# Substitutions in a nanobody designed against PilZ

The target is the pilus assembly protein PilZ from Corallococcus.

Target sequence: MSEQNENQDTRTGEDRRDSPRVPMRLKVRRQGEESYLDRAGDLSLGGVGWVGEALEAGQVVEVRFALPSPLDEVQVQGEVLPPKPGMTGPVVRVRFLDLPVEVELGIARHLEAQVKDEPRSAS

Starting nanobody, numbered sequentially along the chain: QVQLVEYGGGSVQAGGYLRLSCVASGSISSIFSMGWYRQAPGKERELVASIAILDIIDYADSVKGRFTISRDNAKNTVYLQMNSLKPEDTAVYYCAAILTRDFDDAYWGQGTQVTVSS

Structure prediction before any mutation:
């Protein structure tokens, strides 16, 4: 009776895309380029976003950012997503590709700590 | 819920300078980034300069070395000093702000016209 409906993420779906996001300094480059650019962005479990020049959806990028010890700076690959419909921000959004388990866990722990504390990346 | 007002546009001869300012007000408790974008007739809106938290600054290649972005956090104001202006810089200049909470969207000002005559 109380099970309102079984169907999982169906209707209301992924409510809100509610993965936490925290501000993060990122170093980014297109795959194949030599130099990284600094970008102000945010981090979630599934990816990063940053303010910057648009990139083509599907472009693979390399991203570096700092997590707390013991991981410290990590480097991961991601794929540029198309812009969200209706959004007007000059933001590049990237989903992670091939994320190692320990990095994924490190991201999750960092995000969880931010929910209890204030923005520590803003220091 | 955020308002942005641009000041400082106008007409100037090539080689001249202008300084734009953009004042943010309203529910501005956590601005992630502020910046300037421009749109010339028949063209897409393009980044000119932005400044974000952690003092990360970005410039379009076409303005590097000529334009400087800066901010005054106490006044929630961002400035664009535009030197060595060229006719190609003629456009409507828009201020934009991105809040931490609404990262995928932006608040835009109404724009201020900059016209650079030969």
């Amino acid at each position: 009776m109380s099970e309102q409906n079984e169907n999982q993420d169906t209707r209301t779906g992924e409510d809100r895309r509610d993965s936490p996001r925290v501000p993060m300094r990122l170093k980014v480059r297109r795959q194949g380029e030599e130099s990284y650019l600094d970008r102000a962005g945010d981090l979630s479990l599934g990816g990063v976003g940053w303010v910057g020049e648009a990139l083509e959806a599907g472009q693979v990028v390399e991203v570096r950012f700092a997590l707390p010890s013991p991981l410290d700076e990590v480097q991961v690959q991601g794929e540029v997503l198309p812009p969200k419909p209706g959004m007007t921000g000059p933001v590049v959004r990237v989903r992670f590709l091939d994320l190692p388990v320990e990095v994924e866990l490190g991201i999750a722990r960092h995000l969880e700590a931010q929910v209890k504390d204030e923005p520590r990346s803003a220091s | 819920q955020v308002q942005l007002v641009e000041y400082g546009g106008g007409s100037v001869q090539a080689g001249g300078y202008l300084r734009l300012s953009c004042v943010a007000s309203g529910s501005i408790s956590s601005i992630f980034s502020m910046g300037w974008y421009r749109q010339a007739p028949g063209k897409e809106r393009e980044l000119v300069a932005s400044i974000a938290i952690l003092d990360i600054i970005d410039y379009a290649d076409s303005v590097k070395g000529r334009f400087t972005i800066s901010r005054d956090n106490a006044k929630n104001t961002v400035y664009l000093q535009m030197n060595s202006l060229k006719p190609e810089d003629t456009a409507v200049y828009y201020c934009a702000a991105i809040l931490t909470r609404d990262f995928d969207d932006a608040y835009w000002g109404q724009g201020t016209q900059v016209t650079v005559s030969s």

All structures and outcomes here are computed predictions, plausible but never verified by measurement.

## 1. Thr100Leu

The starting nanobody is the first template, the design a substitution is made in and compared with. Its CDR3 residue Thr100 has no steady contact with the target. What is the predicted effect of Thr100Leu on binding?

Prediction: Decline. The variant cannot be placed reliably on the target, so contacts do not explain the loss. Thr100 stays.

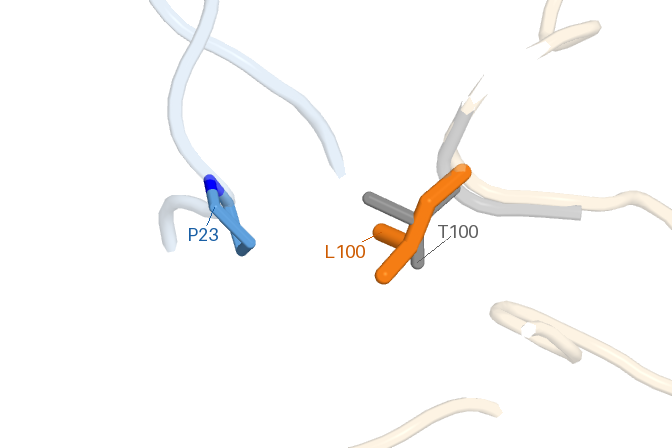
Thr100Leu near target Pro23, with the old side chain gray, the new one orange and the target blue. Each close-up shows one of several predicted models, with close polar atoms joined by dashes; the text goes by what most predictions agree on, which may be fewer bonds.

## 2. Ile56Lys

The binder's Ile56, in CDR2, rests against target Arg25, Arg39 and Ala40. Should we expect Ile56Lys to bind worse than the template?

Prediction: Yes, far worse. No dependable binding arrangement emerges. Lysine brings a positive charge toward two arginines, so repulsion is a likely cause. Ile56 stays.

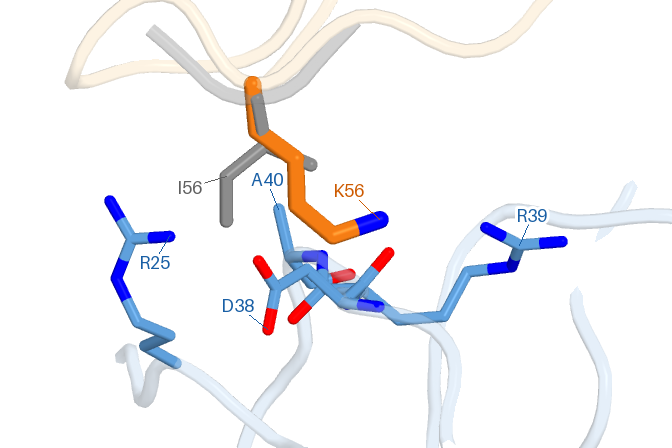
Ile56Lys overlaid on the template's pose, with target Arg25, Asp38, Arg39 and Ala40.

## 3. Phe32Leu

In CDR1, Phe32 lies against target Ala40, Gly41 and Val51. Is the Phe32Leu variant predicted to bind less well than the template?

Prediction: Yes, less well. Leucine keeps only the contact with Ala40, which suggests that its shape fits this patch poorly. Phe32 stays.

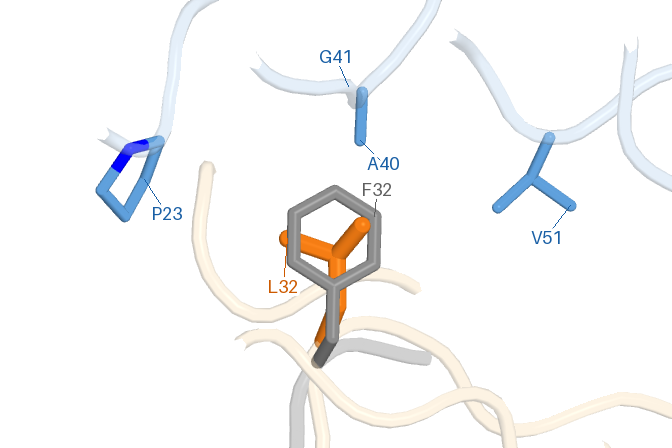
Phe32Leu with target Pro23, Ala40, Gly41 and Val51.

## 4. Asp104Gln

Asp104 in CDR3 forms salt bridges with target Lys84 and Arg93, packs against Lys84 and Met87, and shares a backbone hydrogen bond with Gly89. Which word describes the modelled effect of Asp104Gln on binding?

Prediction: Decline. The variant's position on the target is uncertain. Neutral glutamine cannot form salt bridges, which probably accounts for the loss. Asp104 stays.

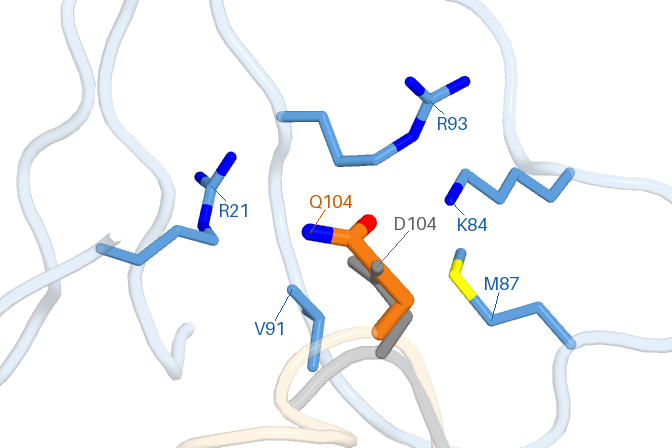
Asp104Gln with target Arg21, Lys84, Met87, Val91 and Arg93.

## 5. Leu54Phe

Leu54 in CDR2 leans on target Arg25 and makes a backbone hydrogen bond to it. Would Leu54Phe be expected to bind worse than the template?

Prediction: No, it should bind better. Phenylalanine spans target Pro23, Met24 and Arg25, and its broad nonpolar face probably covers this strand more fully. Elsewhere, binder Trp108 gains a hydrogen bond to the backbone of target Thr88, while binder Asp105 loses its packing against Met87 and a hydrogen bond to Thr88. This variant becomes the template.

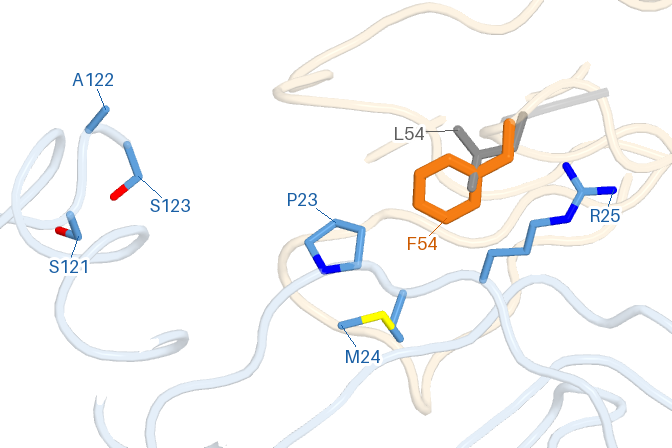
Leu54Phe with target Pro23, Met24, Arg25 and Ser121 to Ser123.

## 6. Phe32Ile

In the new template, binder Phe32 still covers target Ala40, Gly41 and Val51. Does Phe32Ile weaken predicted binding?

Prediction: No, it binds about as well. Isoleucine only grazes Ala40 and Val51, and contacts shift elsewhere: binder Asp105 regains its hold on target Met87 and Thr88, while binder Ile53 and Ala106 lose contacts. These shifts may cancel out, but they do not clearly explain why isoleucine is tolerated when leucine is not. Phe32 stays.

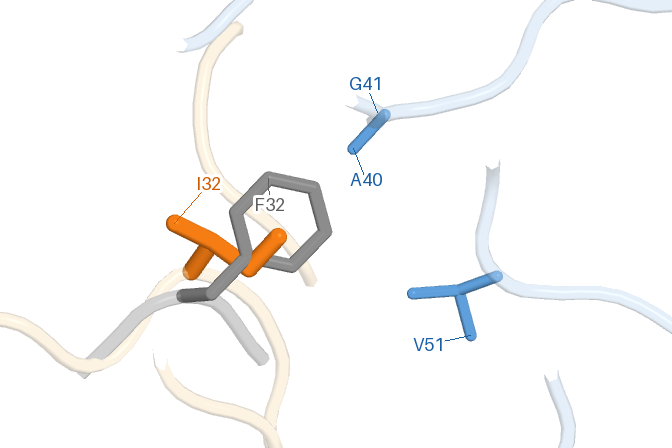
Phe32Ile with target Ala40, Gly41 and Val51.

## 7. Phe103Glu

Phe103 in CDR3 nestles among target Asp42, Gly49, Trp50, Val51 and Val91. In brief, what is the computed consequence of Phe103Glu for binding?

Prediction: Steep decline. No credible complex emerges. Glutamate would put a negative charge on a largely nonpolar patch beside Asp42, probably shedding water at a cost and meeting repulsion too. Phe103 stays.

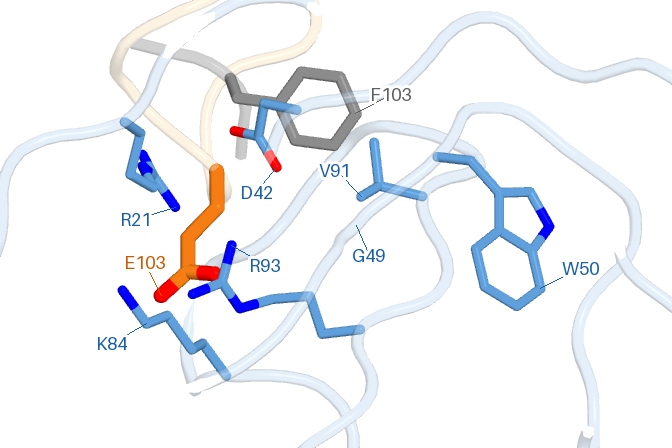
Phe103Glu overlaid on the template's pose, with target residues including Asp42, Gly49, Trp50 and Val91.

## 8. Thr100Asn

The template's Thr100 now just brushes target Pro23. Should we expect Thr100Asn to bind worse?

Prediction: No, about the same. Asparagine makes no lasting target contact, though binder Asp105 and Trp108 gain hydrogen bonds to target Thr88. Given the leucine result, this marginal position may suit a small polar residue better than a larger hydrophobic one. Thr100 stays.

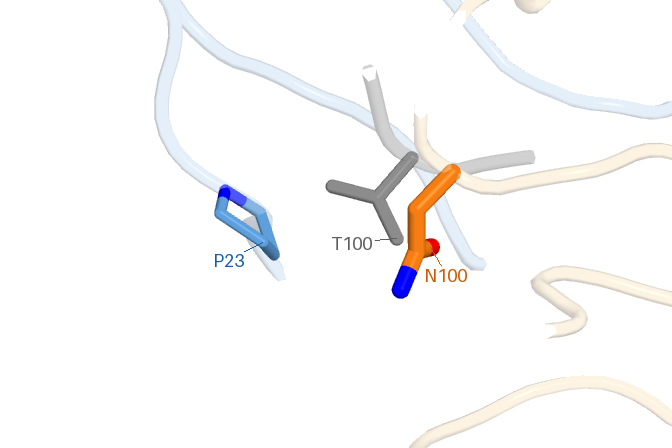
Thr100Asn with target Pro23.

## 9. Phe103Tyr

Phe103Tyr adds a hydroxyl to the binder ring that touches target Asp42, Gly49, Trp50, Val51 and Val91. Is this variant modelled to bind less well than the template?

Prediction: Yes, less well. Tyrosine hydrogen-bonds to the Gly49 backbone but loses contact with Trp50 and Val51, and binder Asp104 loses its salt bridge to target Arg93. Accommodating the hydroxyl seems to cost more than the new bond repays. Phe103 stays.

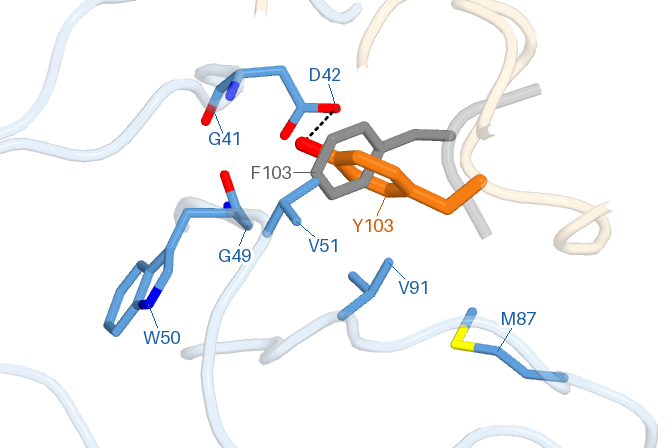
Phe103Tyr with target residues including Asp42, Gly49, Trp50, Val51 and Val91.

## 10. Ile98Thr

Ile98 in CDR3 sits against target Val51 and Pro90. What effect is Ile98Thr predicted to have on binding?

Prediction: Negligible. The smaller threonine hardly reaches either residue. Binder Phe54 picks up target Ala40 and binder Asp105 hydrogen-bonds to target Thr88, so the lost packing may be either minor or compensated. Ile98 stays.

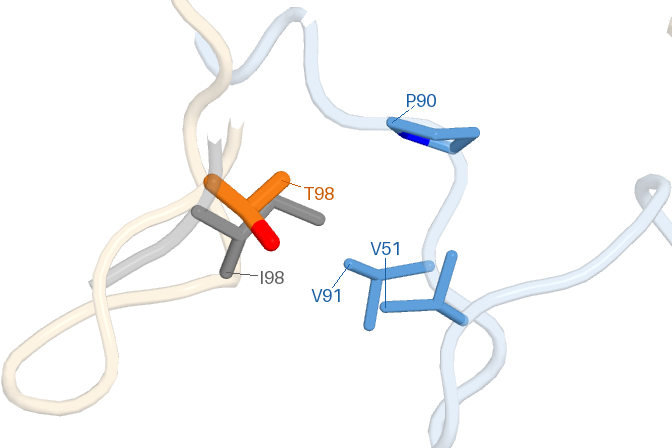
Ile98Thr with target Val51, Pro90 and Val91.

## 11. Asp105Glu

Asp105 in CDR3 makes only glancing contact with target Thr88 in the template. Would Asp105Glu be expected to bind worse?

Prediction: No, about the same. Glutamate touches Thr88 just as lightly, while binder Phe54 adds a contact with target Ala40. The longer side chain apparently finds no new partner for its charge. Asp105 stays.

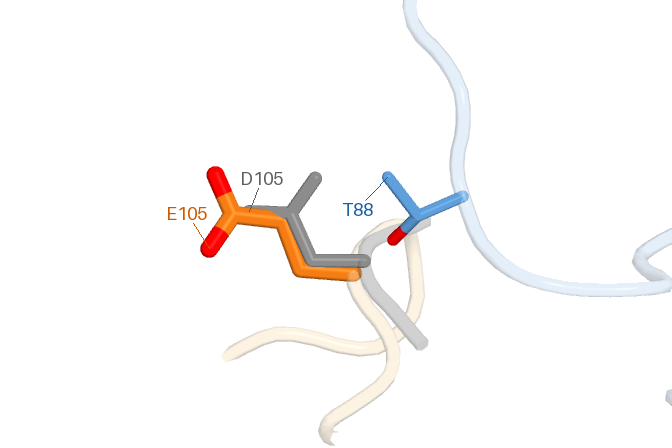
Asp105Glu with target Thr88.

## 12. Ala52Ile

Ala52 in CDR2 lightly touches target Ala40. Is the Ala52Ile variant predicted to bind less well than the template?

Prediction: Yes, far less well. The variant has no reliable placement on the target. A bulky, branched side chain may crowd the interface or distort CDR2, so light contact need not mean spare room. Ala52 stays.

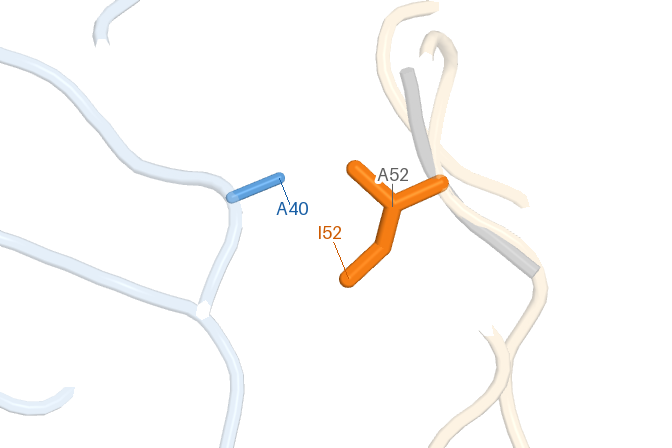
Ala52Ile with target Ala40.

## 13. Phe32Tyr

Phe32Tyr puts a hydroxyl on the CDR1 ring that meets target Ala40, Gly41 and Val51. Which word sums up the modelled change in binding?

Prediction: Decline. Tyrosine lies against target Pro23 and Gly41 and hydrogen-bonds to the Gly41 backbone, giving up Ala40 and Val51. The hydroxyl may draw the ring into a less favorable position. Phe32 stays.

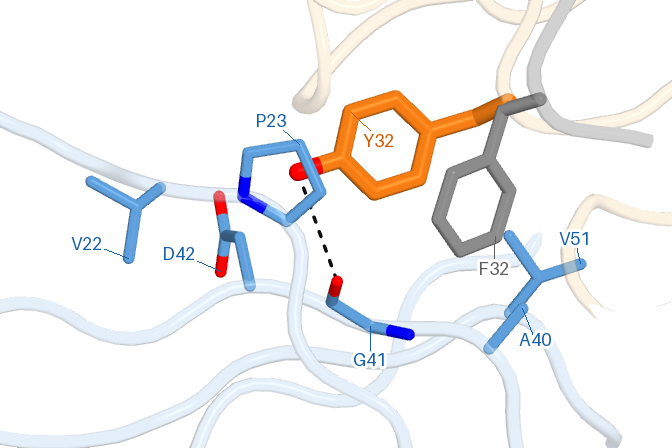
Phe32Tyr with target residues including Pro23, Ala40, Gly41 and Val51.

## 14. Ala106Val

Ala106 in CDR3 hydrogen-bonds through its backbone to target Thr88. Should we expect Ala106Val to bind worse than the template?

Prediction: No, about the same. Valine rests on target Gly89 in place of that bond, and binder Trp108 loses its bond to the Thr88 backbone. The added packing may offset these losses. Ala106 stays.

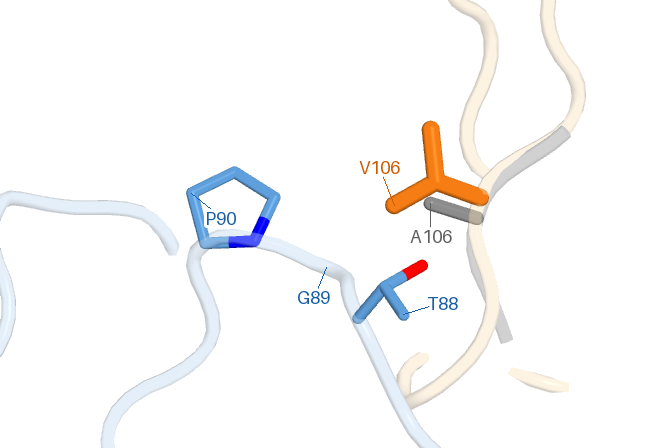
Ala106Val with target Thr88, Gly89 and Pro90.

## 15. Phe54His

The binder's Phe54 lies along target Pro23, Met24 and Arg25. Does Phe54His bind less well than the template, as modelled?

Prediction: Yes, much less well. No trustworthy arrangement of the complex is found. Histidine is aromatic but smaller and more polar, suggesting that this strand needs nonpolar surface more than a ring as such. Phe54 stays.

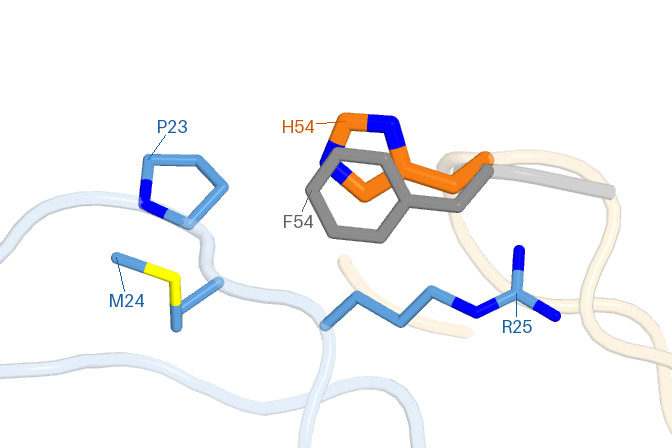
Phe54His overlaid on the template's pose, with target Pro23, Met24 and Arg25.

## 16. Phe54Asp

Phe54Asp replaces the same binder ring with a short acidic side chain beside target Pro23, Met24 and Arg25. In brief, what is the expected effect on binding?

Prediction: Steep decline. The variant cannot be positioned with confidence. Aspartate could in principle pair with Arg25, but that seems a poor replacement for hydrophobic cover of the strand. Phe54 stays.

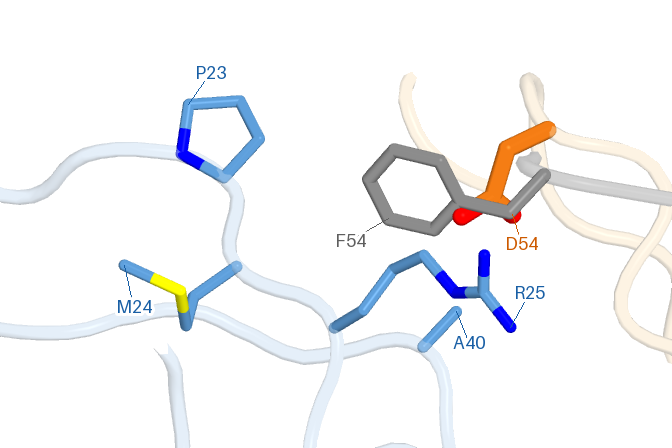
Phe54Asp with target Pro23, Met24, Arg25 and Ala40.

## 17. Asp105Thr

Asp105Thr removes the charge from a binder residue that only skims target Thr88. Would this variant be expected to bind worse than the template?

Prediction: No, about the same. Threonine also skims Thr88. Together with the glutamate trial, this suggests that neither charge nor length matters much here. Asp105 stays.

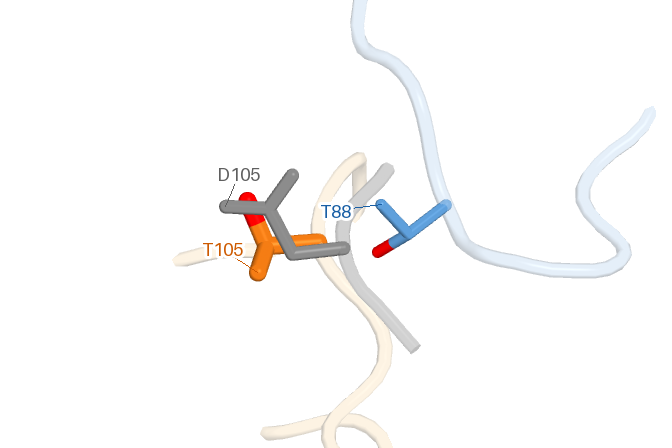
Asp105Thr with target Thr88.

## 18. Phe103Ile

Phe103Ile puts a branched aliphatic side chain where the binder's ring meets target Asp42, Gly49, Trp50, Val51 and Val91. Is this variant predicted to bind less well than the template?

Prediction: No, it binds better. Isoleucine contacts target Gly41, Asp42 and Val91. Binder Asp104 gains a backbone-to-backbone hydrogen bond with target Thr88, and binder Phe54 reaches target Ala40. A smaller, still nonpolar side chain may let the surrounding loops settle more snugly. This variant becomes the template.

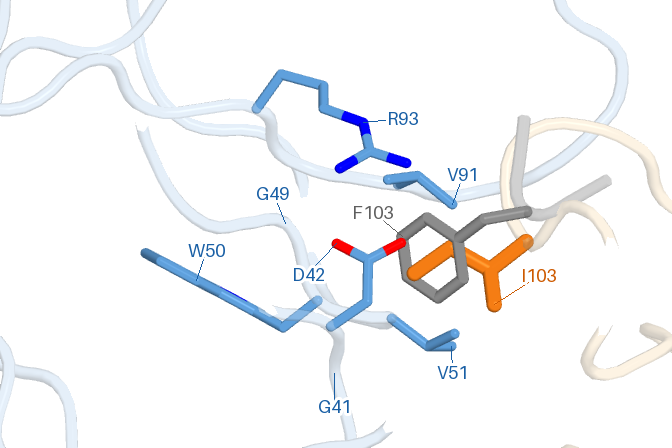
Phe103Ile with target residues including Gly41, Asp42, Val51 and Val91.

## What this target wants from a binder

The best design carries Leu54Phe and Phe103Ile. It is predicted to bind far better than the starting nanobody, with a confidently modelled interface.

Final sequence: QVQLVEYGGGSVQAGGYLRLSCVASGSISSIFSMGWYRQAPGKERELVASIAIFDIIDYADSVKGRFTISRDNAKNTVYLQMNSLKPEDTAVYYCAAILTRDIDDAYWGQGTQVTVSS

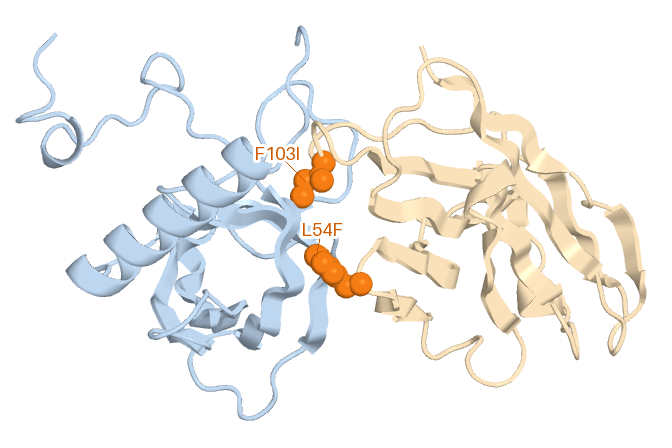
The final complex, with the target pale blue, the binder pale orange and the substituted Phe54 and Ile103 side chains as orange spheres.

The predictions favor nonpolar side chains against the target's strands. Binder position 54 does best with a broad phenylalanine ring over target Pro23 to Arg25, and position 103 with a compact isoleucine against target Gly41, Asp42 and Val91. Binder Ile56 and Phe32 add packing around target Ala40, with isoleucine also tolerated at position 32.

Around this core, the predictions favor acidic residues facing the target's arginines. In the final design, binder Asp104 pairs with target Arg21 and Arg93, and its backbone bonds to target Thr88 and Gly89. Binder Asp58 and Asp102 pair with target Arg39 and Arg21 respectively, though no trial tests them. Binder positions 98, 105 and 106 accept the modest changes tried, without benefit.

On the binder, the predictions argue against histidine or aspartate at 54, lysine at 56, glutamate at 103 and loss of the charge at 104. They also disfavor bulk at 52, leucine at 32 or 100, and tyrosine at 32 or 103, where a new hydrogen bond comes at the expense of existing nonpolar packing.